# Editing a minibinder against a gluconate 2-dehydrogenase subunit 3 family protein

The target is a gluconate 2-dehydrogenase subunit 3 family protein from Spirosomataceae.

Target sequence: MNRREVLKNAALATGGFMAWPTWAEAWNLSHVRQENTFLSDEQASVLASMVDTIIPTTDTPGAKDLEVPAFVQKMLADCYEKEIQENVRKGLEKTDAIAKDSYLRAFSNCNSLQRKDVLNKIVLSSDQPLKDCFALIKSLTVMGFTTSEYVQTKFLNYNPVPGHYYGCVPV

Starting binder: QSHVMREIFRLIQKGGEENYKKAYDLMKEYAKERGDEDSFMILVSPDDPNLGEYLMTFFILQIRKQ

Predicted starting complex, target first:
Amino acid sequence: MNRREVLKNAALATGGFMAWPTWAEAWNLSHVRQENTFLSDEQASVLASMVDTIIPTTDTPGAKDLEVPAFVQKMLADCYEKEIQENVRKGLEKTDAIAKDSYLRAFSNCNSLQRKDVLNKIVLSSDQPLKDCFALIKSLTVMGFTTSEYVQTKFLNYNPVPGHYYGCVPV
Amino acid sequence: QSHVMREIFRLIQKGGEENYKKAYDLMKEYAKERGDEDSFMILVSPDDPNLGEYLMTFFILQIRKQ
């Protein structure tokens, strides 16, 4: 799937997408400087922790290590209508509330298992606006990870698995 | 293990609902054997219209560990 198709899929899944930004094709840190124009520090911390839970750091870099939280914030700020932005703010607050209710600590202070449990509760809940918030953040996390300059140069333009063609191939 | 990943990639490349469902089932078992099932389930939702993209993303994450 090429970069343009990735961006189109994210837009279709979430609704309210206004315009595809030119900086998103193979972005790096200089394109996405941290901007907290519509999120509080606490909300940004919840967002970064959600991104880290969706594509975690392991023995290889995860989304947080590639500055994907900054990418997600910039996409939300630049490419979505205010109604969607407000649903994201509310969803981040609800995510934090679930963590506090379940584990007596902020989501950003939960361990990886606790964070996964909180996100699973969101997926299984009947709160559609909250589920929409999670789906959007997940879509943007995947888009940020797969379109980052690091992933594009190391994995999608250079095939690390023996075989053929674009992207990864099995051995 | 590499045989399973080769089949998963082939299914993802072919695409379509049936092939993505098969790839999902194989990838879930692969992730379970490696202790990554929770991470797989958070990233990959079987009913998502973007299933193929999420399967490919998780595939990339798995081959980087090898």
């Amino acid at each position: 799937m090429n970069r343009r198709e990735v961006l189109k899929n994210a837009a279709l899944a979430t609704g309210g997408f206004m315009a595809w930004p030119t900086w998103a094709e193979a972005w790096n840190l200089s394109h996405v400087r941290q901007e907290n124009t519509f999120l509080s520090d606490e909300q940004a911390s919840v967002l970064a922790s959600m991104v880290d839970t969706i594509i975690p750091t392991t023995d290889t870099p995860g989304a947080k290590d590639l500055e994907v939280p900054a990418f997600v914030q910039k996409m939300l700020a630049d490419c979505y209508e205010k109604e969607i932005q407000e649903n994201v703010r509310k969803g981040l607050e609800k995510t934090d509330a679930i963590a506090k209710d379940s584990y007596l600590r902020a989501f950003s202070n939960c361990n990886s298992l606790q964070r996964k449990d909180v996100l699973n509760k969101i997926v299984l809940s009947s709160d559609q606006p909250l589920k929409d918030c999670f789906a959007l953040i997940k879509s943007l996390t995947v888009m940020g990870f797969t379109t980052s300059e690091y992933v594009q140069t190391k994995f999608l333009n250079y095939n690390p698995v023996p075989g053929h063609y674009y992207g990864c191939v099995p051995v | 293990q590499s045989h399973v990943m080769r089949e998963i990639f082939r299914l993802i490349q072919k695409g379509g609902e049936e092939n993505y469902k098969k790839a999902y089932d194989l990838m879930k078992e692969y992730a379970k054997e490696r202790g990554d099932e929770d991470s797989f389930m958070i990233l990959v939702s079987p009913d998502d219209p973007n299933l193929g993209e999420y399967l490919m993303t998780f595939f990339i994450l798995q081959i980087r560990k090898q």

All structures and effects described here come from a structure prediction model, and none is measured.

## Helix 3 and helix 4

What does D38N+Y54L+L61R do to the starting binder? Asp38 rests against target Lys116, Tyr54 against target Lys138 and Val142, and Leu61 against target Ile55 and Phe145.

Prediction: This mutant is predicted to bind more weakly, and the model cannot place it reliably. A charged arginine may suit Leu61's hydrophobic surroundings poorly, though the other edits could also contribute. The starting design remains the parent, the best design so far.

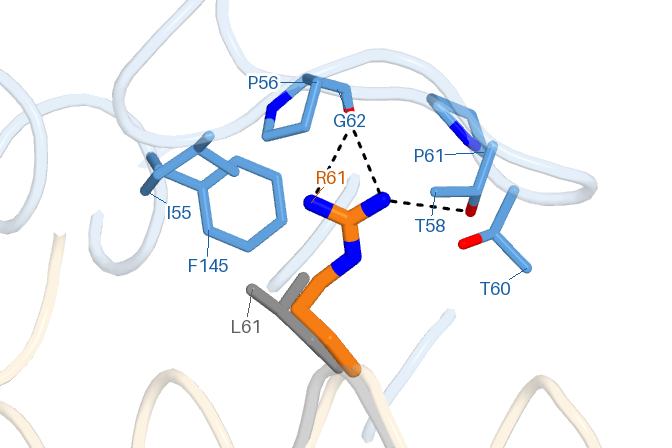
L61R near target Ile55 and Phe145, with the old side chain gray, the new one orange and target residues blue. The close-ups each come from a single predicted structure, whose polar contacts are dashed; some don't hold up in repeat predictions, and the text doesn't count them.

How does M41F+E53P compare? Met41 has no consistent target contact, while Glu53, in helix 4, touches target Val6 and Val142.

Prediction: The pair is predicted to be neutral and is not kept. Proline often disrupts helices, but with no dependable pose, the result says little about what these positions tolerate.

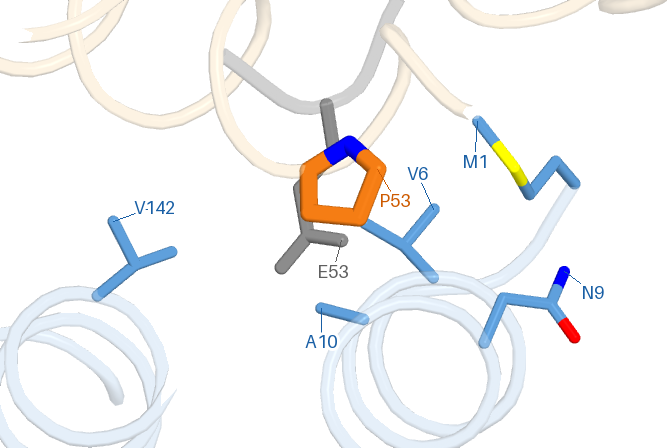
E53P with target Val6, Asn9 and Val142.

What about F9Y+D38I+S39H? Phe9 grazes target Tyr166, while Asp38 leans on target Lys116 and Ser39 hydrogen-bonds to it.

Prediction: The mutant is predicted to bind more tightly and becomes the parent. In a shifted pose, Tyr9 meets target His164, and Ile38 covers target Lys116 and Asn120. His39 sits against target Pro56 and Lys116 and hydrogen-bonds to the backbone of target Ile54. Binder Ser45 loses its hydrogen bond to target Lys138, while the backbone of binder Ile42 gains one. Isoleucine may suit the lysine's hydrocarbon stem, but no single edit can take the credit.

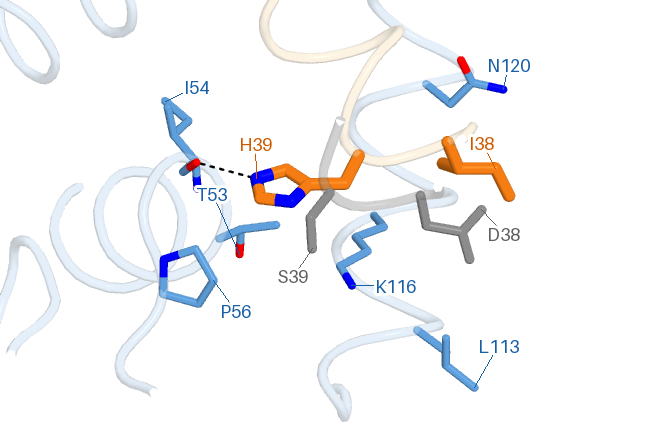
S39H and D38I among target Ile54, Pro56, Lys116 and Asn120.

What happens with T57I+I60F+L61V? Along helix 4, Thr57 contacts target Val142, Ile60 contacts target Phe155, and Leu61 contacts target Ile55.

Prediction: The predicted effect is strongly negative, with no clear binding mode. All three new side chains are hydrophobic, so the problem may be shape, or the addition of valine, whose branching near the backbone fits helices less well than leucine.

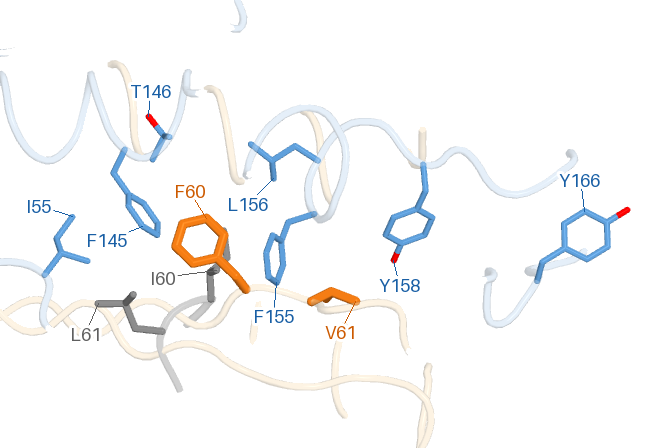
I60F and L61V near target Ile55, Phe145 and Phe155.

## The surface around target Lys138 and Val142

Where does Q13K+H39S+Y54E lead? Gln13 brushes target Gly163 and His164, His39 contacts target Ile54, Pro56 and Lys116, and Tyr54 lies on target Lys138 and Val142.

Prediction: This mutant is predicted to bind much more tightly and takes over as parent. Glu54 forms a salt bridge with target Lys138 while still touching Val142. The restored Ser39 hydrogen-bonds to target Lys116, and Lys13 only skims target Leu156.

As the pose shifts, binder Asp48 also pairs with Lys138 and binder Pro49 reaches target Leu12 and Ala13, while the backbone bonds from binder Ile42 and Leu43 to Lys138 disappear. Two acids around one lysine plausibly explain the gain, although Y54E is not tested alone.

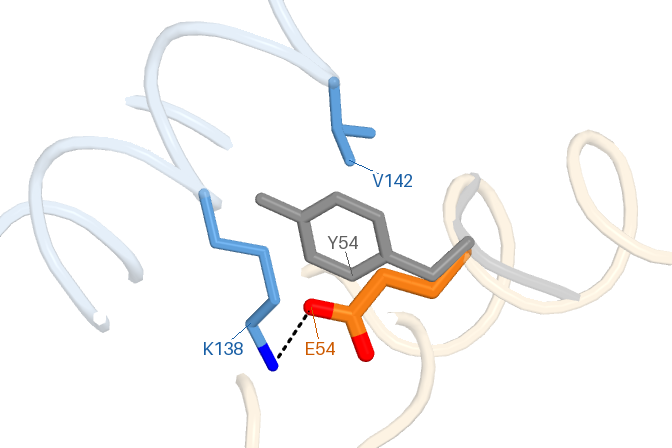
Y54E beside target Lys138 and Val142.

How does N50E+E53D+L61F fare? Asn50, in the loop before helix 4, touches target Asn9 and Ala13. Glu53 contacts target Met1 and Val6 and hydrogen-bonds to Asn9, and Leu61 rests on target Ile55.

Prediction: By the model, it is far less likely to bind, and its position is unresolved. The shorter aspartate might not reach Asn9, or phenylalanine might crowd Ile55.

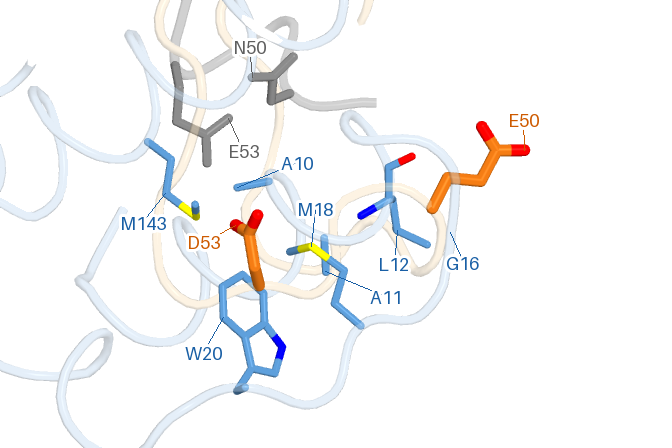
E53D and N50E overlaid near target Ala10, Leu12 and Met18.

What does T57I+I60F do on this parent? Thr57 now lies against target Ile55 and Phe145, and Ile60 against target Phe155.

Prediction: The pair is predicted to be beneficial and is carried forward. Ile57 spans target Ile55, Val142, Phe145 and Thr146, whereas Phe60 has no lasting target contact. Binder Leu61 leaves Ile55, but binder Ile38, Ile42 and Leu43 regain contacts with target Lys116, Ile54 and Lys138, respectively.

Swapping threonine's hydroxyl for more hydrocarbon probably suits this largely nonpolar patch. The same edits fared badly alongside L61V, which casts suspicion on the valine, though that mutant also had a different parent.

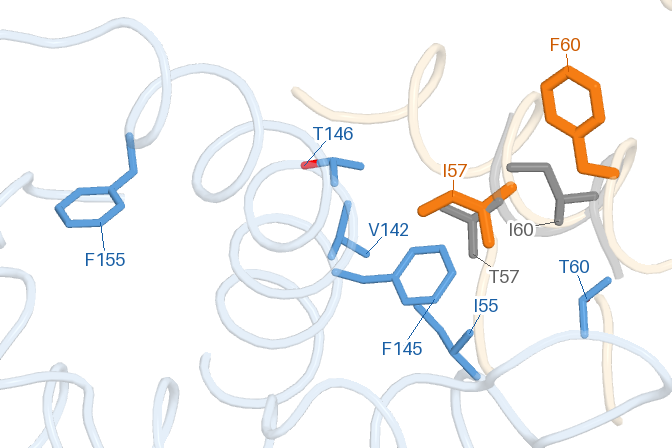
T57I and I60F with target Ile55, Val142, Phe145, Thr146 and Phe155.

## The patch at target Lys116 and the binder's connecting loop

What is the effect of I38E+I42L+I57T? Ile38 covers target Lys116 and Asn120, Ile42 nestles among target Ile54, Lys116, Leu119 and Phe134, and Ile57 fills the patch by target Val142.

Prediction: The mutant is inferior by the score. The pose moves, and Glu38 hydrogen-bonds to Asn120 while staying against Lys116. Leu42 loses Ile54 and Phe134, and Thr57 loses Ile55 and Val142. New target contacts from binder Phe60, Leu61 and Ile63 apparently do not make up for thinner packing at those two positions.

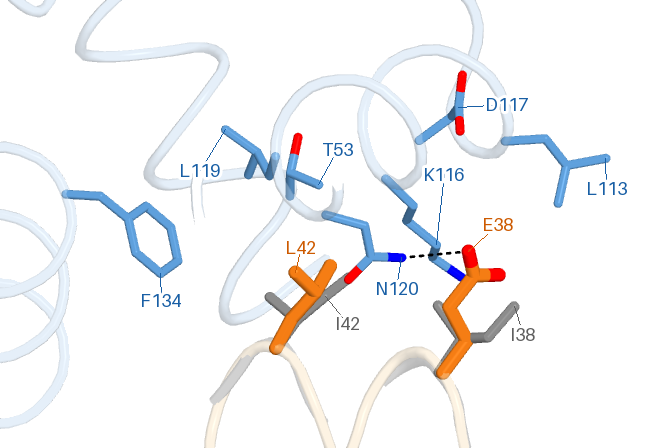
I42L and I38E near target Lys116, Leu119, Asn120 and Phe134.

What comes of R34E+S45N+L61V? Arg34, in helix 2, makes no regular target contact. Ser45, in the loop, again hydrogen-bonds to target Lys138, and Leu61 just brushes target Pro56 and Thr58.

Prediction: Predicted binding is much weaker, and no trustworthy pose emerges. Losing the serine's bond is one candidate cause. L61V is another, perhaps through the shape or stability of the helix, since Leu61 has so little contact to lose.

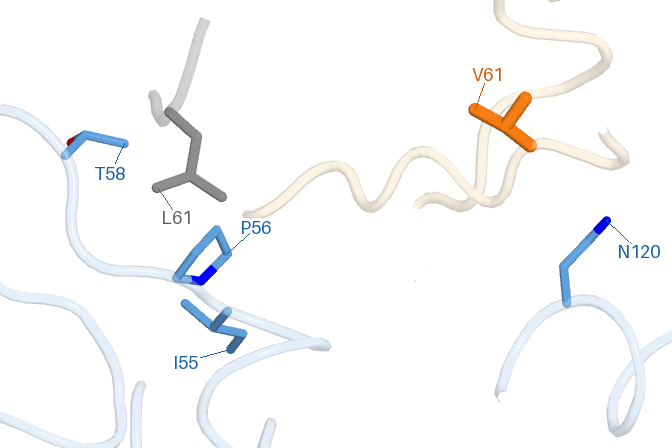
L61V overlaid near target Ile55, Pro56 and Thr58.

And I38F+I42L+S45N? The two isoleucines flank target Lys116, with Ile42 also reaching target Ile54, Leu119 and Phe134, while Ser45 bonds to target Lys138.

Prediction: The combination is predicted to be strongly deleterious. Phe38 finds no stable contact, Leu42 again keeps only Lys116 and Leu119, and Asn45 hardly reaches Lys138. Leucine has the same atoms as isoleucine, so the repeated loss of contacts suggests that branching matters at position 42.

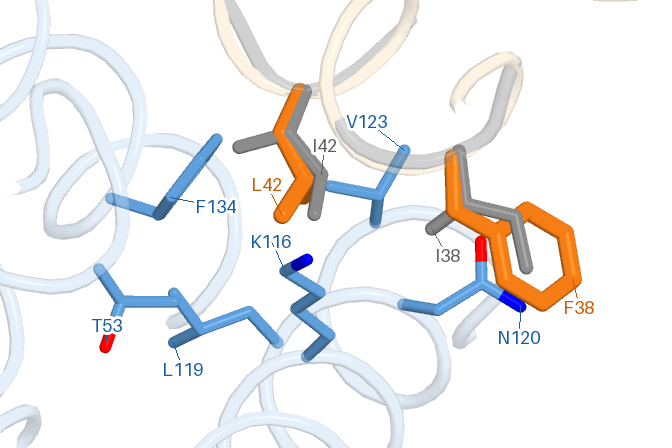
I42L and I38F with target Lys116, Leu119, Asn120 and Phe134.

How does the binder respond to L43Y+S45Y+Q66N? Leu43 touches target Ile55 and bonds through its backbone to target Lys138, which Ser45 also holds. The terminal Gln66 has no settled contact.

Prediction: The model finds this mutant much less likely to bind and gives it no convincing placement. Two aromatic rings may be too bulky for the close approach to Lys138.

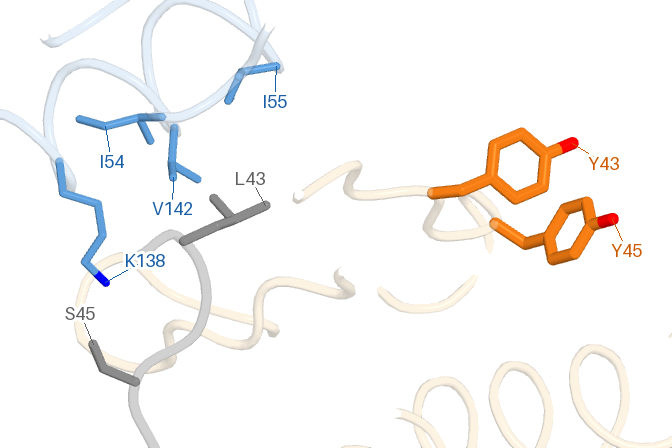
L43Y and S45Y overlaid by target Ile54, Ile55, Lys138 and Val142.

What about S45W+Q66H, which leaves Leu43 in place? Of the two old residues, only Ser45 engages the target, through its hydrogen bond to Lys138.

Prediction: The predicted effect is large and negative. The binder shifts, Trp45 makes only glancing contact with Lys138, and His66 remains unengaged. That points to position 45, where a small hydroxyl-bearing side chain seems to fit best.

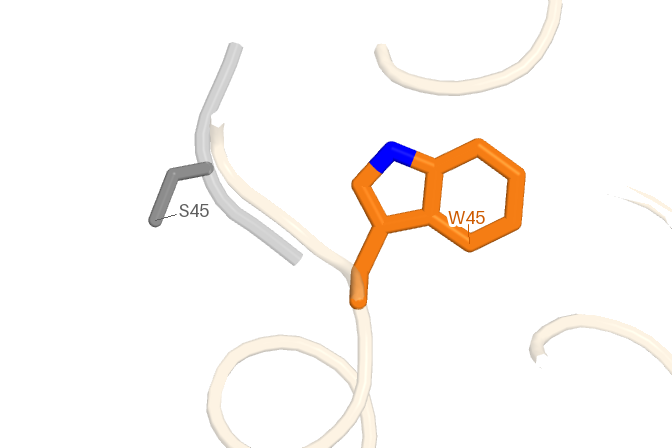
S45W, with no target residue near enough to be drawn.

What follows from I42R+D48S+E54R? Ile42 sits in the cluster around target Leu119, while Asp48 and Glu54 both form salt bridges with target Lys138.

Prediction: The mutant is far inferior by the score, and its pose is uncertain. It removes both acidic partners of Lys138 and puts positive charges at positions that face target lysines, so repulsion is a likely contributor.

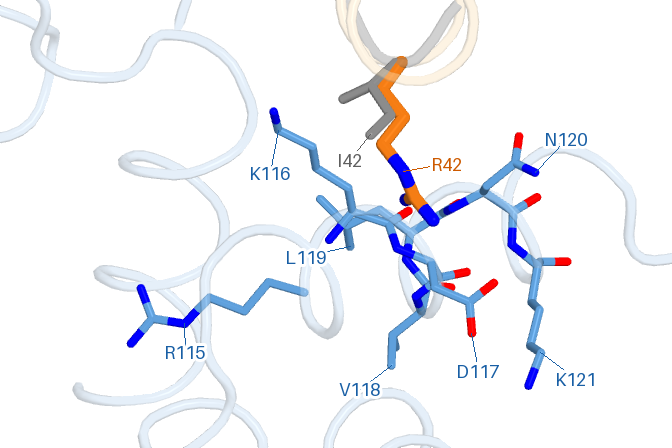
I42R overlaid among target Lys116, Leu119 and Asn120.

How does I38F+P46E turn out? Ile38 lies on target Lys116 and Asn120, and Pro46, in the loop, has no persistent target contact.

Prediction: It is predicted to bind far more weakly. This time Phe38 reaches target Thr53, Lys116 and Leu119, while Glu46 finds no partner. The pose shifts and binder Asp48 loses its salt bridge with target Lys138. The ring may displace the binder, or the loop may need proline's rigidity.

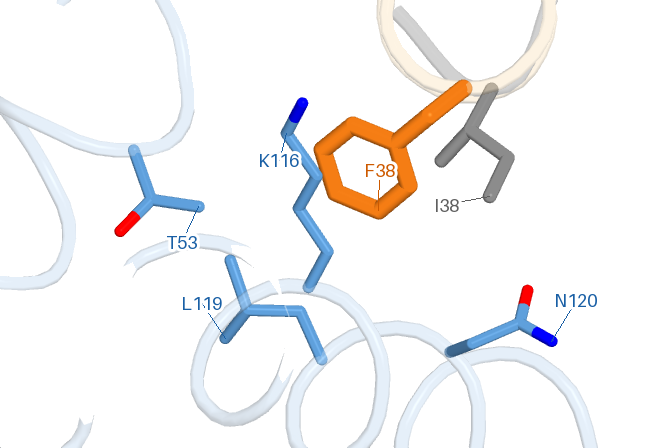
I38F with target Thr53, Lys116, Leu119 and Asn120.

What does I38R+L61M+Q66A change? Ile38 contacts target Lys116 and Asn120, Leu61 skims target Pro56 and Thr58, and Gln66 has no fixed partner.

Prediction: These edits are predicted to be highly deleterious. Yet Arg38 keeps both neighbours and adds a backbone hydrogen bond with Asn120, Met61 settles on Pro56, and Ala66 stays free. The contacts do not explain the drop, though a positive charge beside Lys116 could be costly.

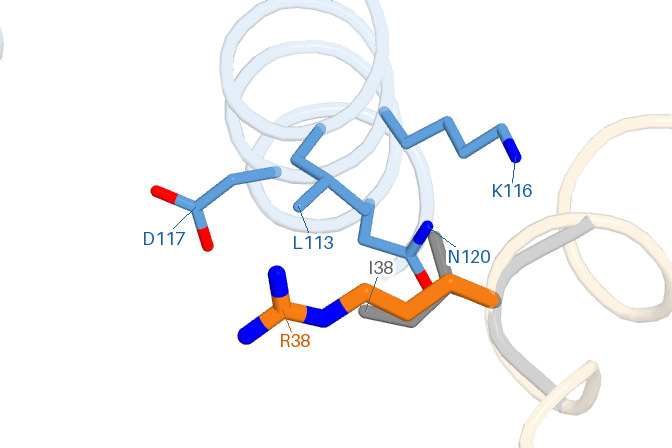
I38R near target Leu113, Lys116, Asp117 and Asn120.

Where does I42T+E54A leave the interface? Ile42 touches target Ile54, Lys116, Leu119 and Phe134, and binder Glu54 pairs with target Lys138 while resting on Val142.

Prediction: The mutant is much less likely to bind, by the model. In a shifted pose, Thr42 contacts target Thr53 and Ile54 and makes a backbone bond to Lys138, while Ala54 keeps only Val142. Binder Asp48 turns to target Ser139, so both salt bridges with Lys138 are gone. That loss and the smaller side chain at 42 probably share the blame.

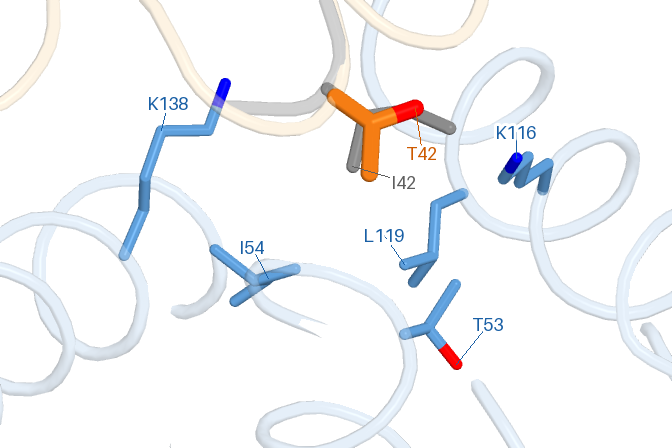
I42T with target Thr53, Ile54, Lys116, Leu119 and Lys138.

## The edges of the interface

What happens with D36W+S45E? Asp36, in helix 3, is at the fringe of target Lys116, and Ser45 hydrogen-bonds to target Lys138.

Prediction: The predicted effect is sharply negative, with no well-defined pose. Glutamate could in principle pair with Lys138, but like the other replacements for Ser45 it may be too large. The bulky Trp36 could also be responsible.

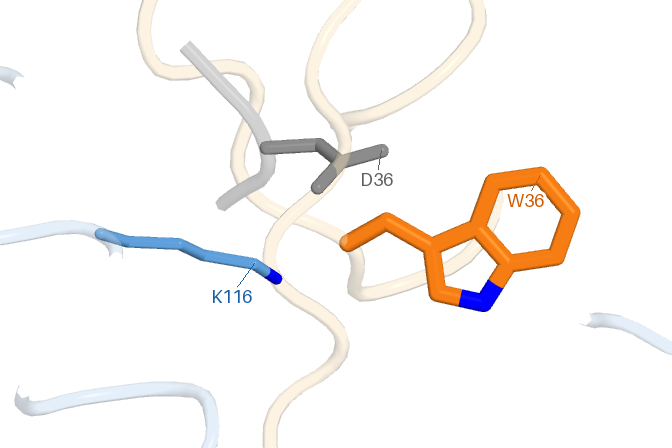
D36W overlaid beside target Lys116.

How does L43P+F60I compare with the parent? Leu43 rests on target Ile55 and offers a backbone hydrogen bond to target Lys138, while Phe60 has no consistent target contact.

Prediction: It is predicted to bind much more weakly, and the model settles on no reliable arrangement. Earlier parents carried Ile60, so proline is the likelier cause, perhaps by distorting helix 3 where its backbone meets Lys138.

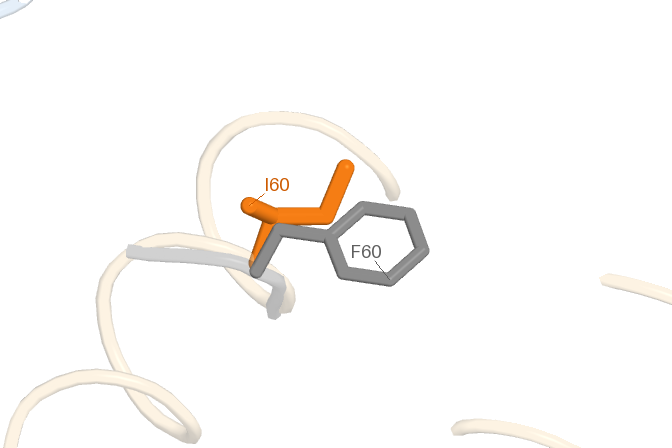
F60I, with no target residue close enough to show.

## The whole interface

The best design is the parent produced by T57I+I60F. It differs from the start by F9Y+Q13K+D38I+Y54E+T57I+I60F and is predicted to bind much more tightly, with a confidently modelled interface.

Final binder: QSHVMREIYRLIKKGGEENYKKAYDLMKEYAKERGDEISFMILVSPDDPNLGEELMIFFFLQIRKQ

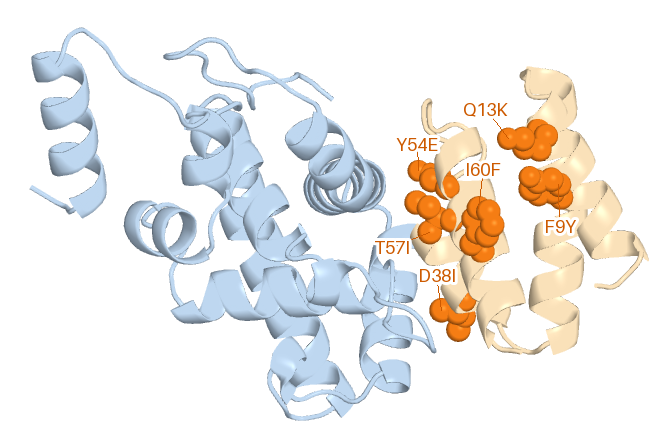
The final complex, with the target pale blue, the binder pale orange and side chains that differ from the start as orange spheres.

Because edits come in groups, the preferences at single positions are inferences. The predictions favor surrounding target Lys138 with polar partners: acidic side chains at binder positions 48 and 54, a small serine at 45, and the backbone of Leu43.

They also favor isoleucine at three binder positions. Ile42 fits among target Ile54, Lys116, Leu119 and Phe134; Ile57 covers target Ile55, Val142, Phe145 and Thr146; and Ile38 lies across target Lys116 and Asn120. At the margins, binder Ser39 hydrogen-bonds to Lys116, and binder Arg64 rests on target Asp59 and Thr60.

The predictions disfavor positive charges facing the two target lysines, larger side chains at 45, proline at 43, and aromatic or charged replacements for Ile38. They also favor leaving Ile42 and Leu61 alone: every mutant that changes either is predicted to bind more weakly, even though Leu61 ends up with little direct target contact.